Interviewer: The target is esterase C31F10.02 from Diprioninae.

Target sequence: MTRGAEFLKLIAEYISKTKKFDRNLKMLNYLSLENGQAKVKFTVTEDHINTEGHLHPGLTTTLIDVLSSHALLVHGDGFSGVSTNIHVSLSQRASVGDLILIEAKVSKLLEPLAFVEVELLRKNGMVEEVVARGQHTLFVRPGVHYSRS

Starting minibinder: MEKRPFIMTDPDGNIINVVAYYEDNDDPDEEIIFVINYGGETKTFPVTKSFFRDTEDSYVRIIKVLILHLFLR

Predicted starting complex, target first:
Amino acid sequence: MTRGAEFLKLIAEYISKTKKFDRNLKMLNYLSLENGQAKVKFTVTEDHINTEGHLHPGLTTTLIDVLSSHALLVHGDGFSGVSTNIHVSLSQRASVGDLILIEAKVSKLLEPLAFVEVELLRKNGMVEEVVARGQHTLFVRPGVHYSRS
Amino acid sequence: MEKRPFIMTDPDGNIINVVAYYEDNDDPDEEIIFVINYGGETKTFPVTKSFFRDTEDSYVRIIKVLILHLFLR
């Protein structure tokens, strides 16, 4: 099992047991988490749609926010920070039964600023269509570290 | 019950005390209880043994995940 695969299992374990807001992300299946990138998938269900039957843009924004934090966690020795700007572009609608693929990647990090790009794709067979894109700017610092001696 | 301590440091130099409590057995479904003391607050979180390896690096990875989600997000 790769180092990134262990991070994925550990994040999924946290989400499955937390009573905080992130418990709403239990539908996520983590594909990879390494080198400043997080890749996940999920299938849209009735729990994820707005009144018009489409993927709720609030959930899309939440996914962009949370996955940016995971991408930063695995960038270099790890970073954490606070959001200063989340820009979301909504390109296409998604409905119940759609498979959503999400990639968040740290595109640039110049302390104290990090820029994370996120893309949500709807997959239909071999065809992938962009549902949404996010551009996320954060003030970051090195995360916590373990000092051996 | 066995325990394994870890000391982490935040960017400001504050000390984070972590203790993992576990039973020394072969049950992969048993939970390891992480107790984290940071900034005067103590939080606990259970993690199933099968979700990570019994190595220092794996413990450090889960501790980073827990600190991020319990204290920093």

Designer: All structures and outcomes here are computed, not measured.

Interviewer: What does F6L+F45I do to the binder?

Designer: F6 rests on target Y146, and F45 on target Y14, K17 and T18. Predicted affinity is lower. No reliable pose emerges, but smaller side chains may cover those tyrosines less well.

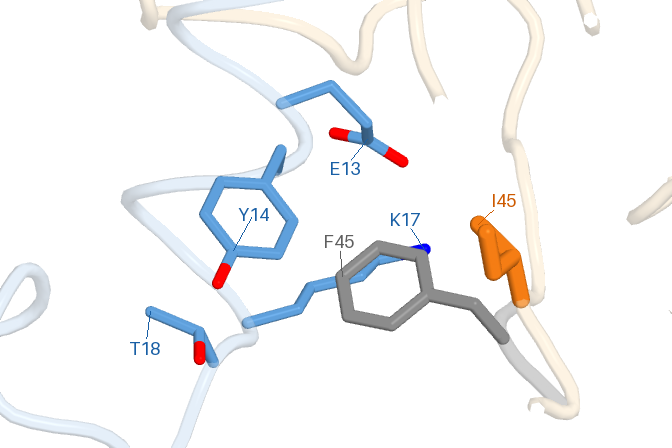
F45I overlaid on the parent pose, with the old side chain gray, the new one orange, and target E13, Y14, K17 and T18 blue. The close-ups each come from a single predicted structure, whose polar contacts are dashed; the text follows the consensus of the predictions, so the two can differ.

Interviewer: And S58T+R73L?

Designer: S58 hydrogen-bonds to target E6, while R73 forms a salt bridge with target D65 and touches V66 and S69. The pair is expected to hurt. The new contacts are uncertain, though leucine cannot keep that bridge.

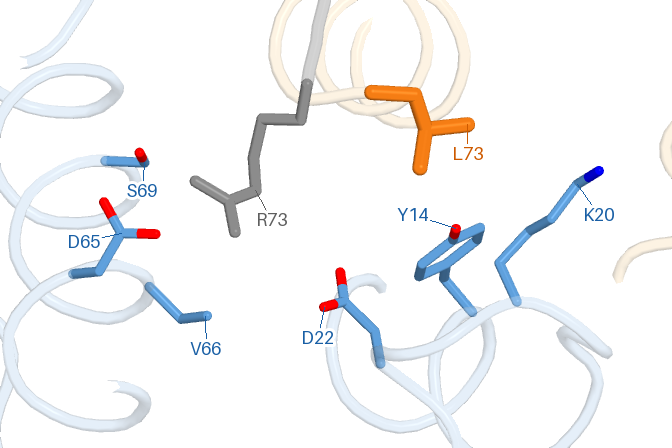
R73L overlaid on the parent pose, near target D22, D65, V66 and S69.

Interviewer: What about I16M+R61V?

Designer: I16 touches target V144, and R61 lies against target R3 and F7 while pairing with E6. This variant is predicted to impair binding. Its placement is unclear, but losing the charge pair could contribute.

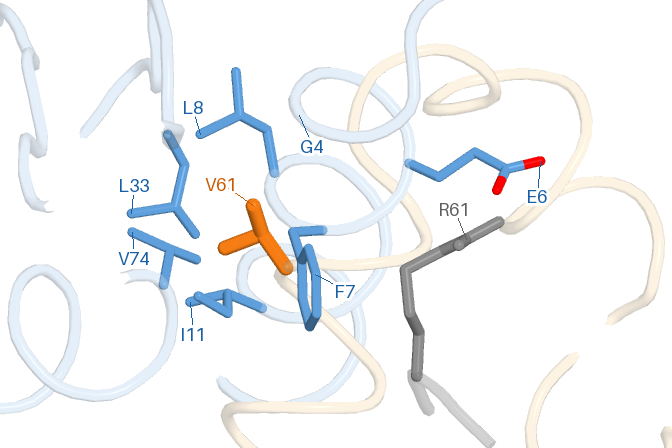
R61V overlaid on the parent pose, near target E6 and F7.

Interviewer: How does F52W+L70F fare?

Designer: F52 sits on target L10, and L70 grazes target Y14. The mutations are expected to reduce affinity. Without a dependable model of the complex, crowding by the larger rings is only a guess.

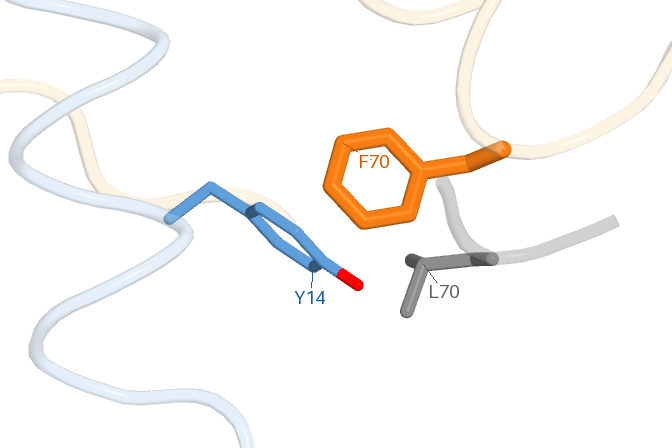
L70F beside target Y14.

Interviewer: And P11G+F51V?

Designer: Both are in binder loops, P11 against target R141 and F51 against target K9 and E13. Predicted affinity is much higher, and this becomes the parent sequence. V51 keeps both neighbours and adds target L10, G11 brushes target P142 and G143, and binder V47 now meets target E13. Valine may fit the target helix more closely, or glycine may relax its loop, but their contributions cannot be separated.

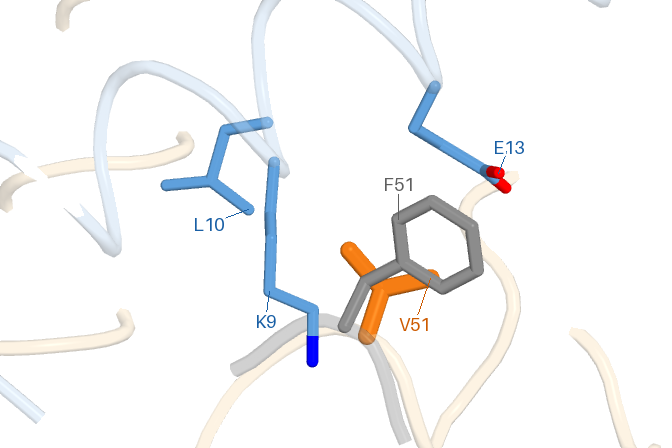
F51V beside target K9, L10 and E13.

Interviewer: What happens with M8N+P46D?

Designer: M8, in the binder's first strand, lies along target V144, H145 and Y146. The P46 backbone hydrogen-bonds to target K17. The pair is predicted to be very damaging. No trustworthy pose results, but asparagine may be too polar to replace methionine's packing.

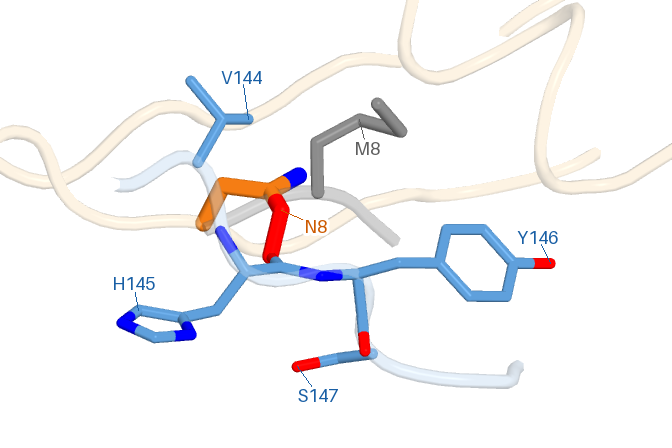
M8N beside target V144, H145 and Y146.

Interviewer: And M8L+K64I?

Designer: M8 has those same contacts, while K64 only skims target L73, D77 and V144. Predicted affinity is far lower. The geometry is unresolved. Leucine is still hydrophobic, so shape may matter at binder position 8, unless K64I is responsible.

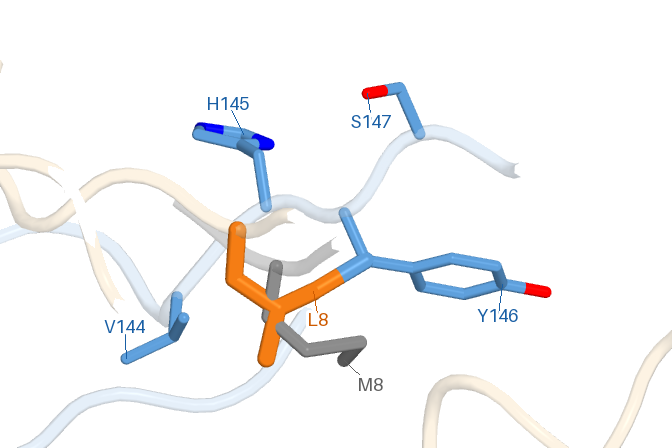
M8L beside target V144, H145 and Y146.

Interviewer: What of D57G+R73P?

Designer: D57 pairs with target R148, and in this parent R73 pairs with target D22 and D65 and touches V66. The variant is expected to hurt badly. It cannot be placed reliably, but it removes the charges behind those bridges, and glycine may also loosen the binder helix.

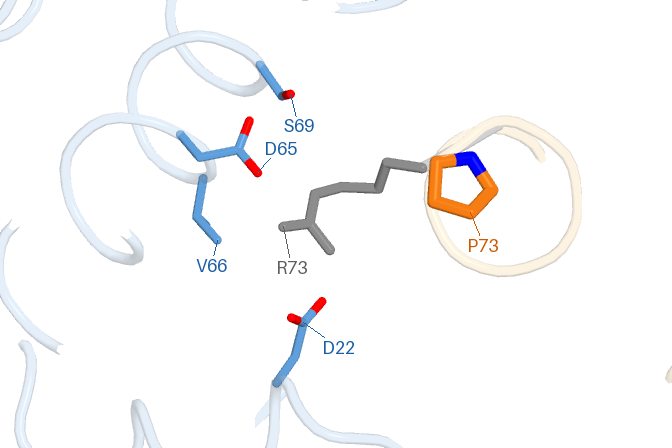
R73P beside target D22, D65, V66 and S69.

Interviewer: How about M8F+S58M?

Designer: M8 lines the target's V144 to Y146 loop, and S58 bonds to target E6. The mutations are predicted to impair binding. F8 keeps the same neighbours, but M58 touches E6 without a hydrogen bond. Binder T9 loses some contact with target H145, and binder V51 leaves target L10. Added bulk may disturb the fit.

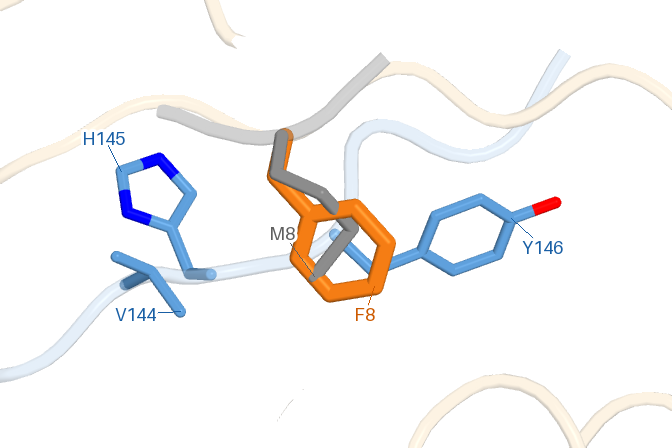
M8F beside target V144, H145 and Y146.

Interviewer: And R53E+I62T?

Designer: R53, in a loop, hardly reaches target E6, and I62, in the helix, rests on target L10. The pair is expected to enhance affinity greatly and joins P11G+F51V in the parent sequence. E53 lies against target M1 and hydrogen-bonds to its backbone, while its own backbone bonds to target E6. Binder F52 also gains E6, T62 keeps L10, and binder V47 loses target E13. The new hydrogen bonds may explain the gain, though neither mutation is tested alone.

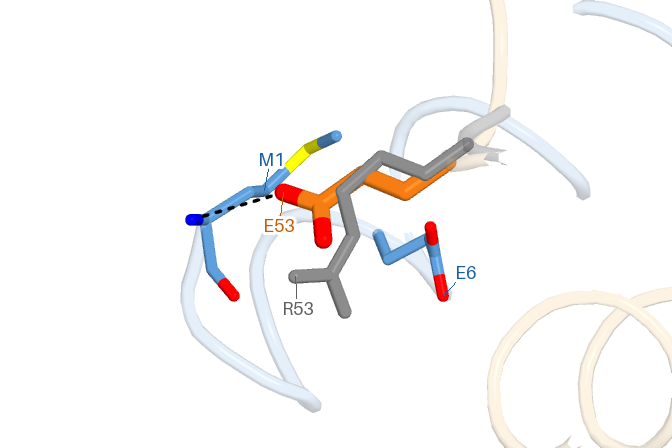
R53E beside target M1 and E6.

Interviewer: What does V65N+H69L do?

Designer: V65 sits among target F7, L10 and I11, while H69 touches target Y14 and hydrogen-bonds to H70. Predicted affinity is much lower. N65 loses I11, and L69 reaches target L10, I11, Y14 and L73 but gives up the H70 bond. Binder D12 also loses its bridge to target R141. Placing a polar amide on a hydrophobic patch is a plausible cost.

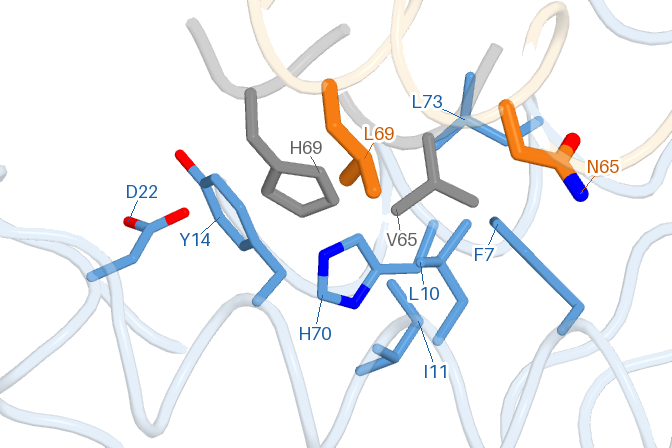
V65N+H69L beside target F7, L10, I11, Y14 and H70.

Interviewer: And T48W+H69K?

Designer: T48 hydrogen-bonds to target E13 and K17, and H69 meets target Y14 and H70. This is predicted to be highly damaging. K69 keeps both partners and adds a salt bridge to target D22. W48 retains its backbone bond but trades side-chain bonds for packing. Binder F52 and V65 lose target L10 and I11 respectively, so these losses may outweigh the new bridge.

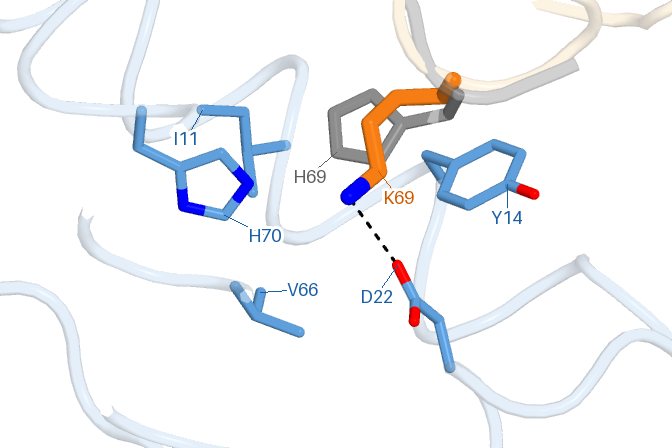
H69K beside target Y14, D22 and H70.

Interviewer: How does D12Q+R61I compare?

Designer: D12 pairs with target R141, and R61 with target E6, despite lying near the positive target R3. The variant is expected to reduce affinity sharply. Q12 scarcely reaches R141, I61 lies against target R3, E6, F7 and L10, and binder F6 loses target Y146. Extra packing apparently cannot replace the salt bridges.

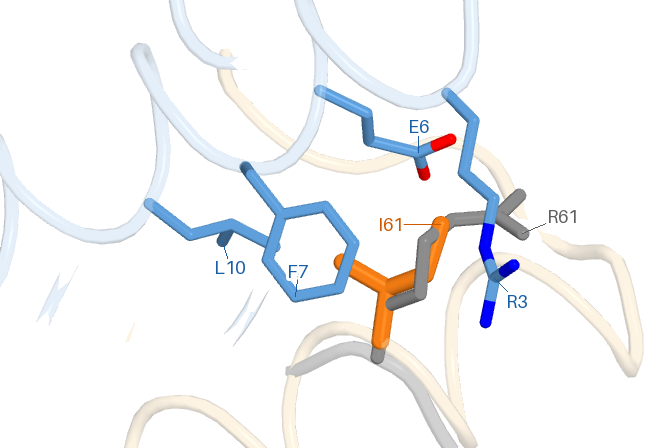
R61I beside target R3, E6, F7 and L10.

Interviewer: What about F45W+P46L?

Designer: F45 covers target Y14, K17 and T18, and P46 bonds to K17. The pair is predicted to be tolerated, with little change, and the parent sequence stays. Both new residues keep those contacts, though binder T48 loses its bond to K17. Tryptophan probably supplies a similar aromatic face, and a backbone bond does not require proline.

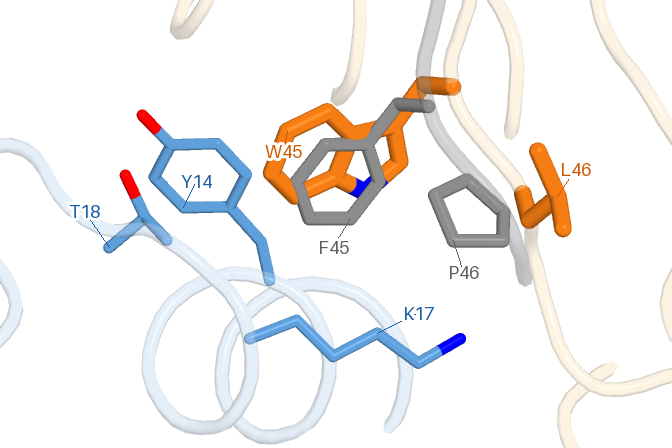
F45W+P46L beside target Y14, K17 and T18.

Interviewer: And D10R+K64M?

Designer: Both original residues lightly brush target V144 and H145, and K64 also skims target D77. Predicted affinity is lower. R10 contacts target R141 and V144 and bonds to the P142 backbone, while M64 meets target L73. However, binder M8 and T9 lose packing against H145, suggesting that the new contacts come at the expense of the strand's fit.

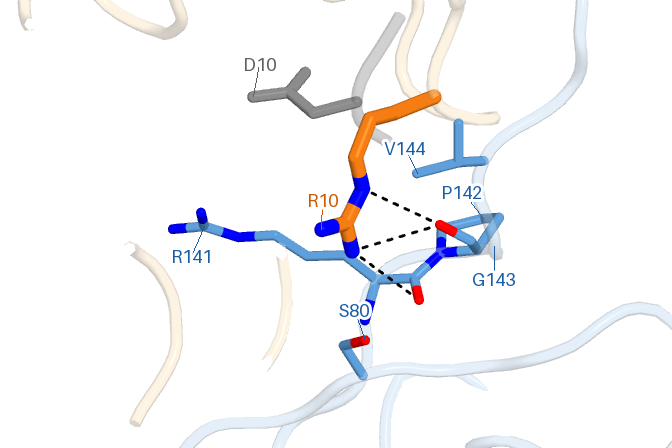
D10R beside target R141, P142 and V144.

Interviewer: What happens with V47N+V51Y?

Designer: V47 grazes target L10, E13 and K17, while V51 sits against target K9, L10 and E13. The mutations are predicted to impair binding severely. No convincing pose emerges. Tyrosine restores a ring like the earlier F51, consistent with a preference for something smaller, although V47N could also be responsible.

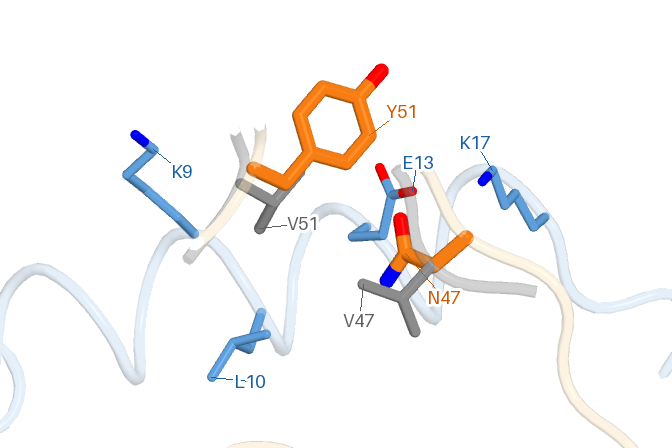
V47N+V51Y overlaid on the parent pose, near target K9, L10, E13 and K17.

Interviewer: And T9S+E31D?

Designer: T9 touches target H145 and holds it through backbone hydrogen bonds, and E31 pairs with target K17. Predicted affinity is essentially unchanged, so the parent sequence stays. S9 and D31 preserve those interactions, probably because their chemistry is so similar, although D31 sits near the like charge of target E13.

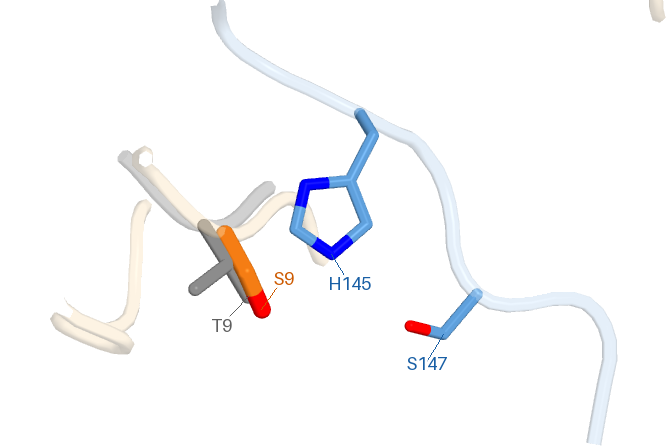
T9S beside target H145 and S147.

Interviewer: Which sequence ranks highest overall?

Designer: The one carrying P11G+F51V+R53E+I62T, whose predicted affinity is far higher than the starting design's.

Final sequence: MEKRPFIMTDGDGNIINVVAYYEDNDDPDEEIIFVINYGGETKTFPVTKSVFEDTEDSYVRTIKVLILHLFLR

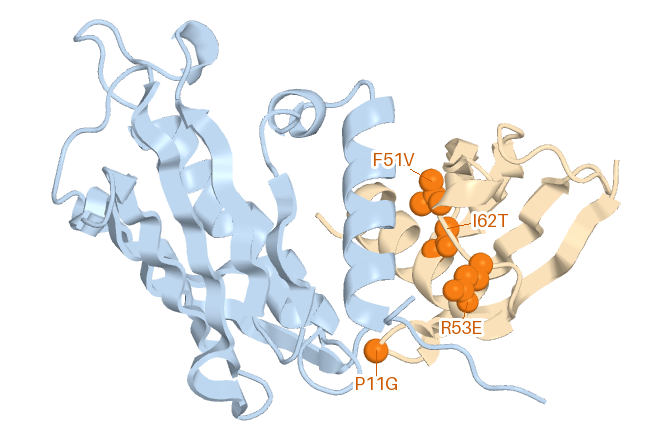
The final complex, with the target pale blue, the binder pale orange and side chains that differ from the start as orange spheres.

Interviewer: What does this target want from a binder?

Designer: Mutations come in pairs here, so single-position preferences are inferences. Along the target helix from E6 to K17, the predictions favor a binder with an aromatic at 45, compact hydrophobics at 51 and 65, and hydrogen-bonding side chains at 48, 58 and 69. They also favor binder E53, which reaches target M1, together with T62 against target L10.

Along target R141 to Y146, they favor binder F6 and M8 for packing, a small hydroxyl residue at 9 with its backbone bonds intact, and glycine at 11. They favor keeping the salt bridges from binder D12, D57, R61 and R73 to target R141, R148, E6 and D22 respectively, and an acid at binder 31 facing target K17.

The predictions argue against neutralizing those binder charges, putting asparagine at 8 or 65, or placing large rings at 48 or 51. Added contacts are not expected to help when they displace existing hydrogen bonds and packing.